The target is an IrrE N-terminal-like domain-containing protein from Clostridium.

Target sequence: MTYENLLIEAEEKGIKVKEKNMYVNLKGAYKDNKILINLKVSTNVEKKCILSEEIGHHETSYGNIIDDNKIVNKKQEVRARRWGYERTVKIPDLIKAYEYGAVSRFEIAQYLEVTEEHLINAITNYKKRYGYFVETENHYLYFEPYFKVEKKDNLFNNLISM

Starting minibinder sequence: NPRKRRIQAEKASIEAQLLTLEAALASGLLGGREVARSEMEVDRLSRKLAELMIELEQVDEEEAANQ

Predicted structure:
């Protein structure tokens, strides 16, 4: 998934996205179905990571109009970031990176077209959400002590024999 | 347009506050607690500034549509 593909997704959700020069320490902003991305962000890879979080604000804050859910600013930031991580670093895509032969965080981040920082944070999010590992049809993904993908062929055969 | 002038005035005020905070942070003279407080205020003001930029875009679109 590219930055351009994510821009198309934002438009399909009714979000208008513009790139503008902004205050140097602010990379992106969301309000009322509009997103600004700072032109000072140097790569489309980083812009995609930022855009995914801003779309996350649209997706997660839209359902929190009721006052009892309105302002947990720390929790809302976590929800928005989680949405962005899970949209840009999907479990199937981590498996595809492994099958491609990407082994380092740098290689995986390059394959997924995300920053290495974004990948680390996305994996930390999955660790918090699922614990030590997640099981898919043909693979295990381990989040502790390191991120690792393991194909199930030998383990699956042993389980079936019981 | 009174709404546009209000937004522009608020934007200018926030920009001035950010310049002051950034100069203080760059000075190296703030204690650790003051650094943390100032960094939080920079984040808050930066988000408000971006919201004002979004509002200003909306006002400009409305003015163009009314001409």
């Amino acid at each position: 998934m590219t930055y351009e593909n994510l821009l198309i997704e934002a438009e399909e959700k009714g979000i208008k996205v513009k790139e503008k020069n902004m205050y140097v320490n602010l990379k992106g902003a969301y309000k009322d179905n509009k997103i600004l991305i700072n032109l000072k962000v140097s790569t489309n890879v980083e812009k995609k990571c930022i855009l995914s979080e801003e779309i996350g604000h649209h997706e997660t804050s839209y359902g929190n109009i009721i006052d009892d859910n309105k302002i947990v600013n720390k929790k809302q930031e976590v929800r928005a970031r989680r949405w962005g991580y899970e949209r840009t670093v999907k479990i199937p895509d981590l498996i595809k990176a492994y099958e491609y032969g990407a082994v380092s965080r740098f290689e995986i981040a390059q394959y997924l077209e995300v920053t290495e920082e974004h990948l680390i944070n996305a994996i930390t999010n999955y660790k918090k959400r699922y614990g030590y590992f997640v099981e898919t049809e043909n693979h295990y993904l381990y989040f502790e002590p390191y991120f690792k993908v393991e194909k199930k062929d030998n383990l699956f055969n042993n389980l079936i024999s019981m | 347009n009174p709404r546009k002038r209000r937004i522009q005035a608020e934007k200018a005020s926030i920009e001035a506050q950010l310049l002051t905070l950034e100069a203080a942070l760059a000075s190296g003279l703030l204690g650790g607690r003051e650094v943390a407080r100032s960094e939080m205020e920079v984040d808050r003001l930066s988000r408000k500034l971006a919201e004002l930029m979004i509002e200003l875009e909306q006002v400009d679109e409305e003015e163009a549509a009314n001409q």

All structures and binding outcomes described here are computed predictions, not measurements.

## Variant 1: position 50

The first swap is A to M at position 50, on the binder's second helix, where the alanine rests against target L26 and A29. Predicted affinity decreases relative to the starting design, which serves as the reference until a variant outranks it. No reliable bound structure emerges, so we can only infer that methionine fits poorly in these surroundings.

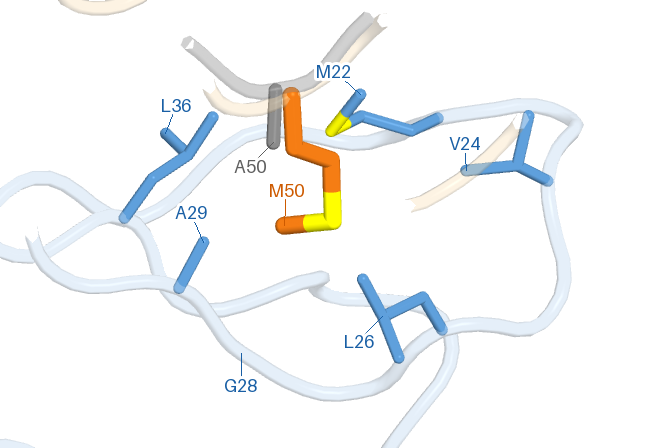
A to M at position 50, with the old side chain in gray, the new one in orange, and target residues including L26 and A29 in blue. These views use one predicted model apiece and draw its polar contacts as dashes; the text goes by what most predictions agree on, which may be fewer bonds.

## Variant 2: position 22

On the first helix, binder E22 lies against target Y23 and hydrogen bonds to both it and N25. With E to R at position 22, the design ranks worse. Its placement on the target is uncertain, but arginine's side chain donates hydrogen bonds where glutamate accepts them, so it probably cannot serve the same partners.

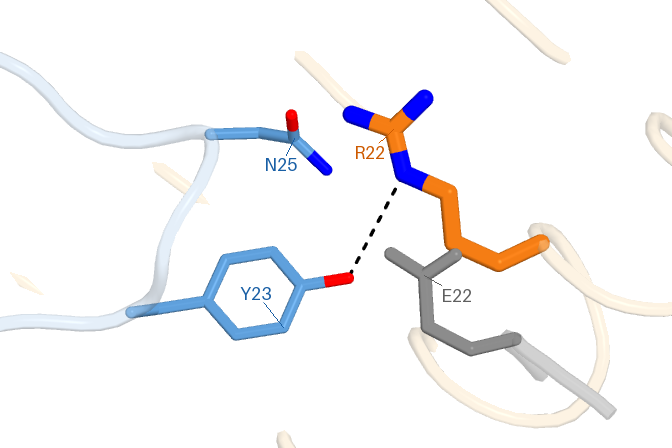
E to R at position 22, beside target Y23 and N25.

## Variant 3: position 54

The swap I to D at position 54 replaces a second-helix residue that nestles among target K31, K34 and L36. It is predicted to be harmful, and the complex cannot be modelled with confidence. Aspartate might seem a natural partner for lysines, but their charges sit on long hydrocarbon stems. Together with L36, those stems likely form a greasy patch that suits isoleucine.

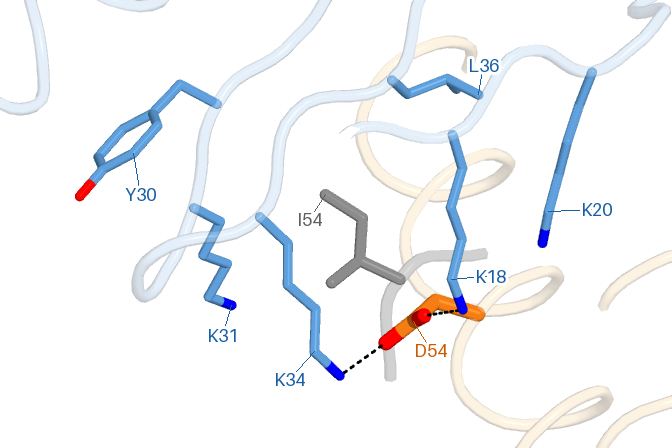
I to D at position 54, among target K31, K34 and L36.

## Variant 4: positions 47, 55 and 57

This variant combines R to N at position 47, E to D at position 55 and E to R at position 57, all on the second helix. Binder R47 forms a salt bridge with target E77, E55 grazes target K31, and E57 pairs with target K18 and K20.

The combination ranks lower and gives no dependable structure. Arginine facing lysines is a plausible source of repulsion, though no single swap can be blamed.

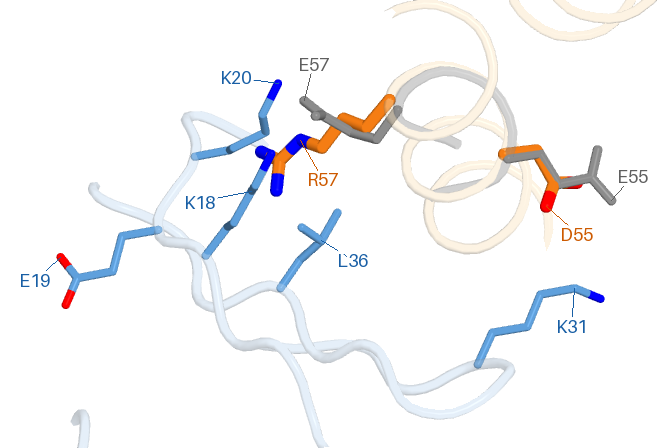
E to R at position 57 and E to D at position 55, laid onto the reference's pose near target K18, K20 and K31.

## Variant 5: position 47

Next comes R to Q at position 47. Besides pairing with target E77, the arginine sits near the like-charged target R81. Predicted affinity is essentially unchanged, and the reference stays.

Binder Q47 only brushes target L26, while elsewhere binder S46 meets target Y23 and binder Q58 hydrogen bonds to target K34. Losing an attraction and a repulsion together may roughly cancel out.

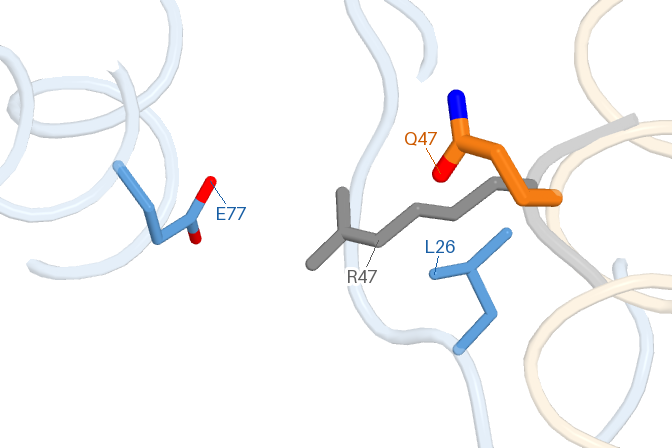
R to Q at position 47, with target L26 and E77.

## Variant 6: position 54

Here the isoleucine lying against target K31, K34 and L36 changes again, I to H at position 54. The variant ranks worse. There is no trustworthy structure to inspect, but a flat, polar ring is presumably a poor substitute for a branched hydrocarbon on this patch.

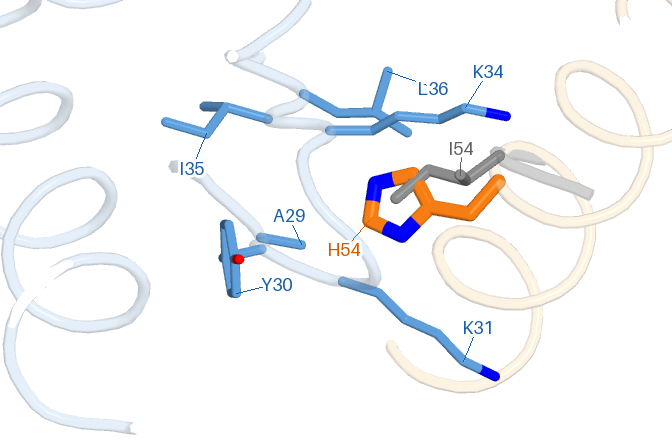
I to H at position 54, with target residues including K31, K34 and L36.

## Variant 7: positions 46, 50 and 61

The swaps are S to F at position 46, A to L at position 50 and E to Y at position 61. Along the second helix, S46 lightly touches target L26, A50 sits against target L26 and A29, and E61 forms salt bridges with target K18 and K34.

Predicted affinity decreases, and the binding arrangement is unresolved. Crowding around target L26 or the loss of glutamate's charge could each contribute, and this variant cannot separate them.

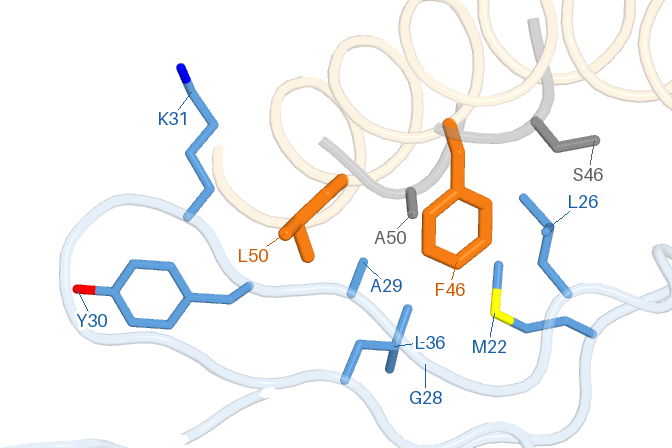
A to L at position 50 and S to F at position 46, near target M22, L26 and A29.

## Variant 8: position 55

This time E to D at position 55 is made alone, at a glutamate that only just reaches target K31. The design ranks better and becomes the reference.

Binder D55 forms a salt bridge with target K31, despite lying near the negative target D32. Binder S46 gains a hydrogen bond to target N25 as binder E22 loses its own, and binder Q58 settles against target K34. The shorter acid probably holds its charge in a better place for K31. This swap was also in variant 4, a reminder that a combination can hide a helpful change.

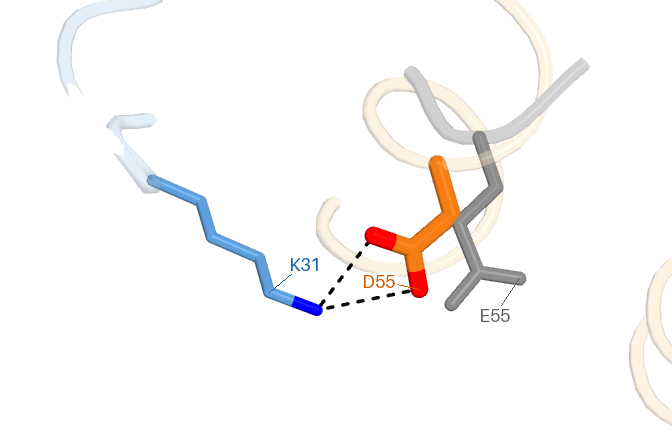
E to D at position 55, beside target K31.

## Variant 9: position 50

In the new reference, binder A50 makes glancing contact with target M22, L26, A29 and L36. The swap A to W at position 50 is predicted to be very harmful. No convincing complex results, perhaps because the large, rigid ring cannot fit among those residues without pushing the helix away.

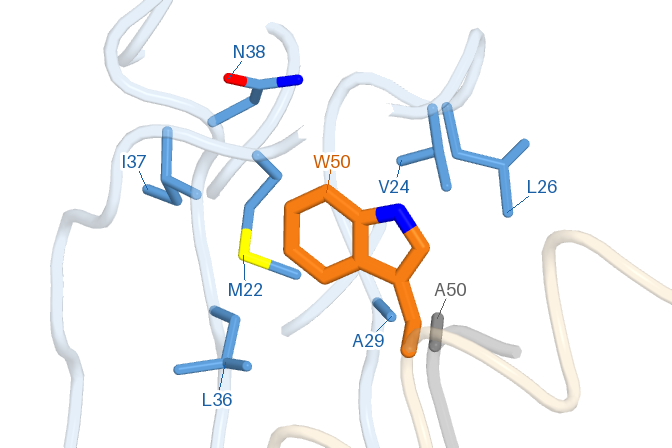
A to W at position 50, among target M22, L26, A29 and L36.

## Variant 10: positions 49, 53 and 61

This variant makes L to R at position 49, M to L at position 53 and E to R at position 61. On the second helix, L49 leans on target Y23, M53 contacts target M22 and L36, and E61 pairs with target K16, K18 and K34.

It ranks far lower, with no reliable placement on the target. Plausible causes include a charge replacing a hydrophobic contact and an arginine facing a lysine cluster, but each swap's share is unknown.

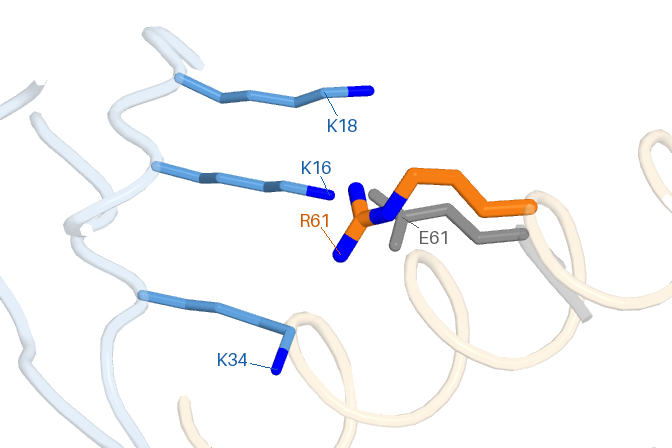
E to R at position 61, with target K16, K18 and K34.

## Variant 11: position 48

The swap K to E at position 48 reverses the charge of a second-helix residue with no consistent target contact. It is predicted to be harmless, though it brings no gain and is not kept. The glutamate finds no lasting partner either, which likely explains why its charge matters so little.

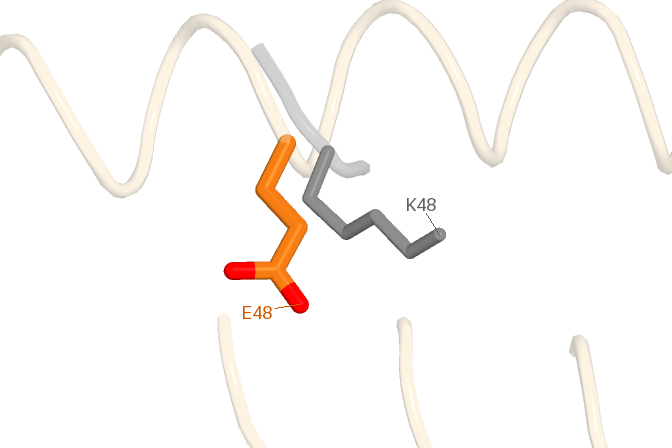
K to E at position 48, with no target residue near enough to draw.

## Variant 12: position 57

With E to G at position 57, the binder gives up a side chain that lies along target K18 and forms salt bridges with K18 and K20. The variant ranks about the same, leaving the reference in place.

Glycine makes no persistent contact, and binder E61 also loses its bridge to target K34. The contacts do not explain why these losses cost so little. Evidently a modelled salt bridge need not be essential.

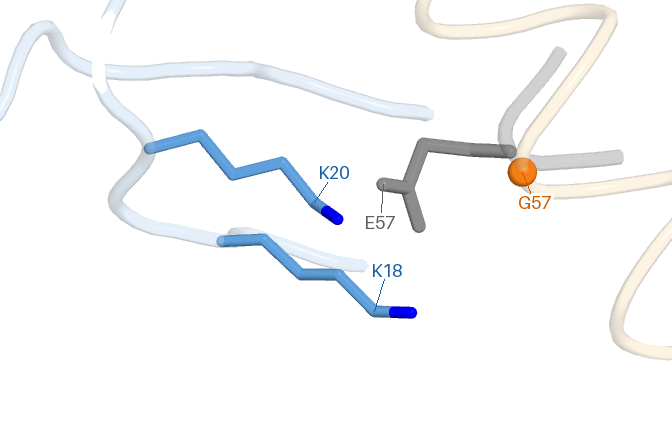
E to G at position 57, near target K18 and K20.

## Variant 13: position 55

The swap D to A at position 55 removes the acid that pairs with target K31 and lies near target D32. Predicted affinity decreases.

Alanine has no steady partner, and binder Q58 loses touch with target K34. Binder E51 picks up a salt bridge to target K31, but apparently does not make up the difference, supporting the idea that aspartate is well placed at position 55.

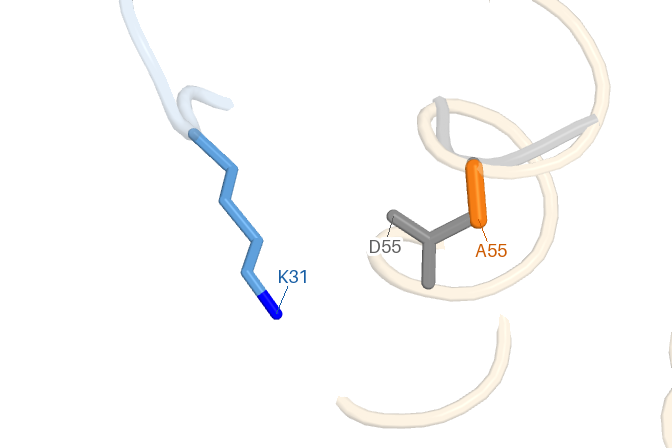
D to A at position 55, beside target K31.

## Variant 14: position 19

Back on the first helix, L to Y at position 19 replaces a leucine that skims target Y23. The ranking hardly moves, and the swap is not carried forward. The new ring does not consistently engage the target, so its extra surface seems to go unused.

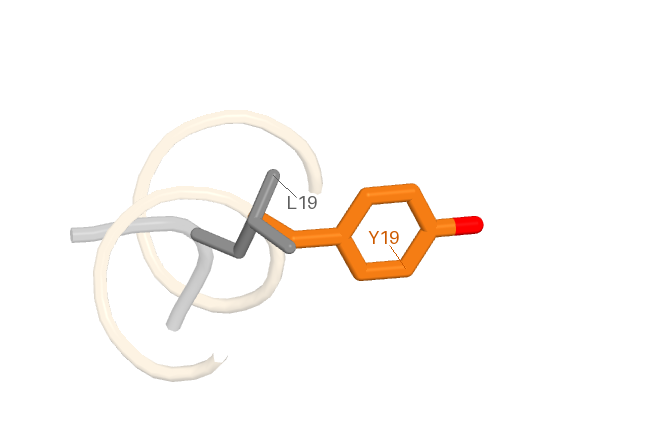
L to Y at position 19, with no target residue within drawing range.

## Variant 15: position 54

In the reference, binder I54 is surrounded by target A29, Y30, K31, K34 and L36, all on strands. After I to Y at position 54, predicted affinity decreases sharply, and no credible bound structure is found. Tyrosine is probably too bulky here. Taken with aspartate and histidine, it suggests that this site favors both isoleucine's nonpolar character and its compact shape.

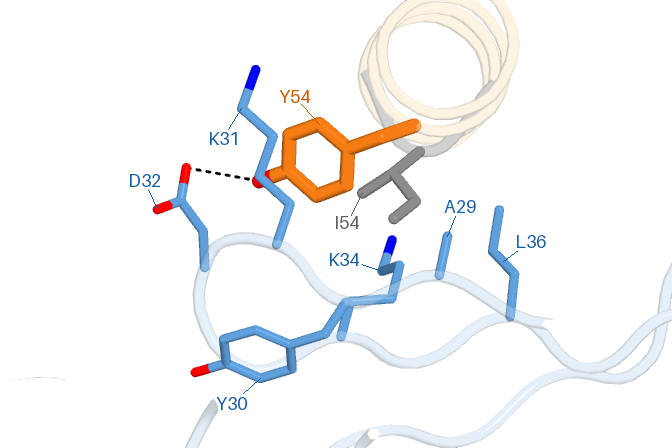
I to Y at position 54, among target A29, Y30, K31, K34 and L36.

## Variant 16: position 53

The swap M to Y at position 53 replaces the methionine resting on target M22 and L36. This variant ranks far higher and becomes the reference.

Binder Y53 lies against target M22 and L26 and hydrogen bonds to the backbone of target Y23. On the first helix, E15 and L19 now press against target Y23, and E22 regains its hydrogen bond to target N25. Binder S46 loses its bond to N25, binder Q58 leaves target K34, and binder D55 is no longer close to target D32.

Tyrosine likely suits this target loop because its ring covers hydrophobic side chains while its hydroxyl can reach the backbone. That may also seat the first helix more snugly.

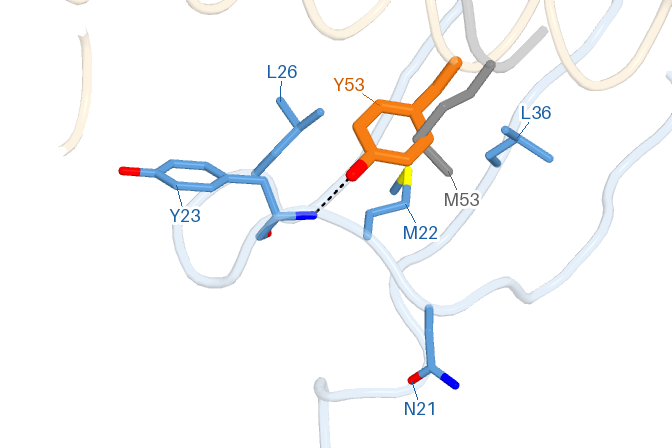
M to Y at position 53, with target M22, Y23, L26 and L36.

## Variant 17: positions 19, 50 and 57

The swaps are L to R at position 19, A to K at position 50 and E to D at position 57. Beforehand, binder L19 touches target Y23, A50 meets target L26 and A29, and E57 pairs with target K18 and K20. Predicted affinity increases, and all three swaps are kept.

Binder R19 stays against target Y23 and adds a hydrogen bond to it involving the backbone. Binder K50 keeps alanine's partners. Binder D57 retains the earlier salt bridges, adds one to target K34, and lies against K18 and K34.

No swap can be credited alone. Lysine's fit is notable given the results for methionine and tryptophan at position 50. Its flexible stem may lie on the patch with its charge in solvent, or binder Y53 may have changed the room available.

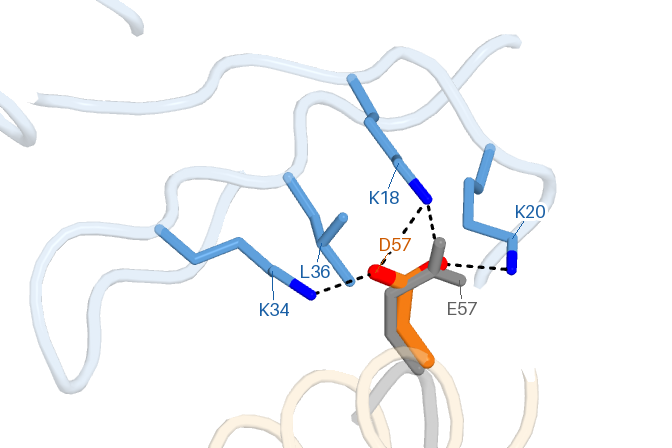
E to D at position 57, with target K18, K20, K34 and L36.

## What this target wants from a binder

Variant 17 is the best design overall and ranks far better than the start. It carries R19, K50, Y53, D55 and D57, and its interface is predicted with confidence.

Final sequence: NPRKRRIQAEKASIEAQLRTLEAALASGLLGGREVARSEMEVDRLSRKLKELYIDLDQVDEEEAANQ

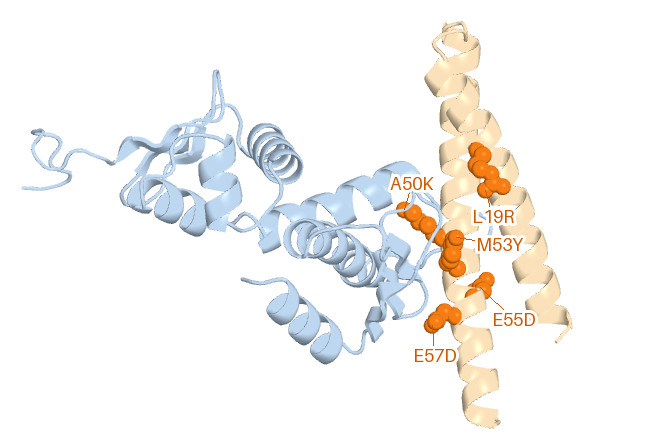
The final complex, with the target in pale blue, the binder in pale orange, and side chains that differ from the start as orange spheres.

The predictions favor a binder that closes around the target loop containing M22, Y23, N25 and L26. Tyrosine at binder position 53 gives the largest gain, offering both hydrophobic surface and a hydrogen bond to the loop's backbone. Binder E15, L18, R19, E22 and L49 gather around target Y23, and glutamate is preferred to arginine at position 22.

Against the target's strands, the predictions favor a compact hydrophobic residue at binder position 54, where isoleucine outranks aspartate, histidine and tyrosine. Position 50 accepts alanine or, in the final setting, lysine, while methionine and especially tryptophan are disfavored where tested.

Facing the target's lysines, acids are favored: aspartate at binder position 55 has the clearest support, with D57 and E61 making further salt bridges, although position 57 tolerates losing its side chain. Positions 47 and 48 also appear forgiving. The predictions argue against charged or aromatic residues at position 54 and, less firmly because those swaps came in groups, against arginine at positions 49, 57 and 61.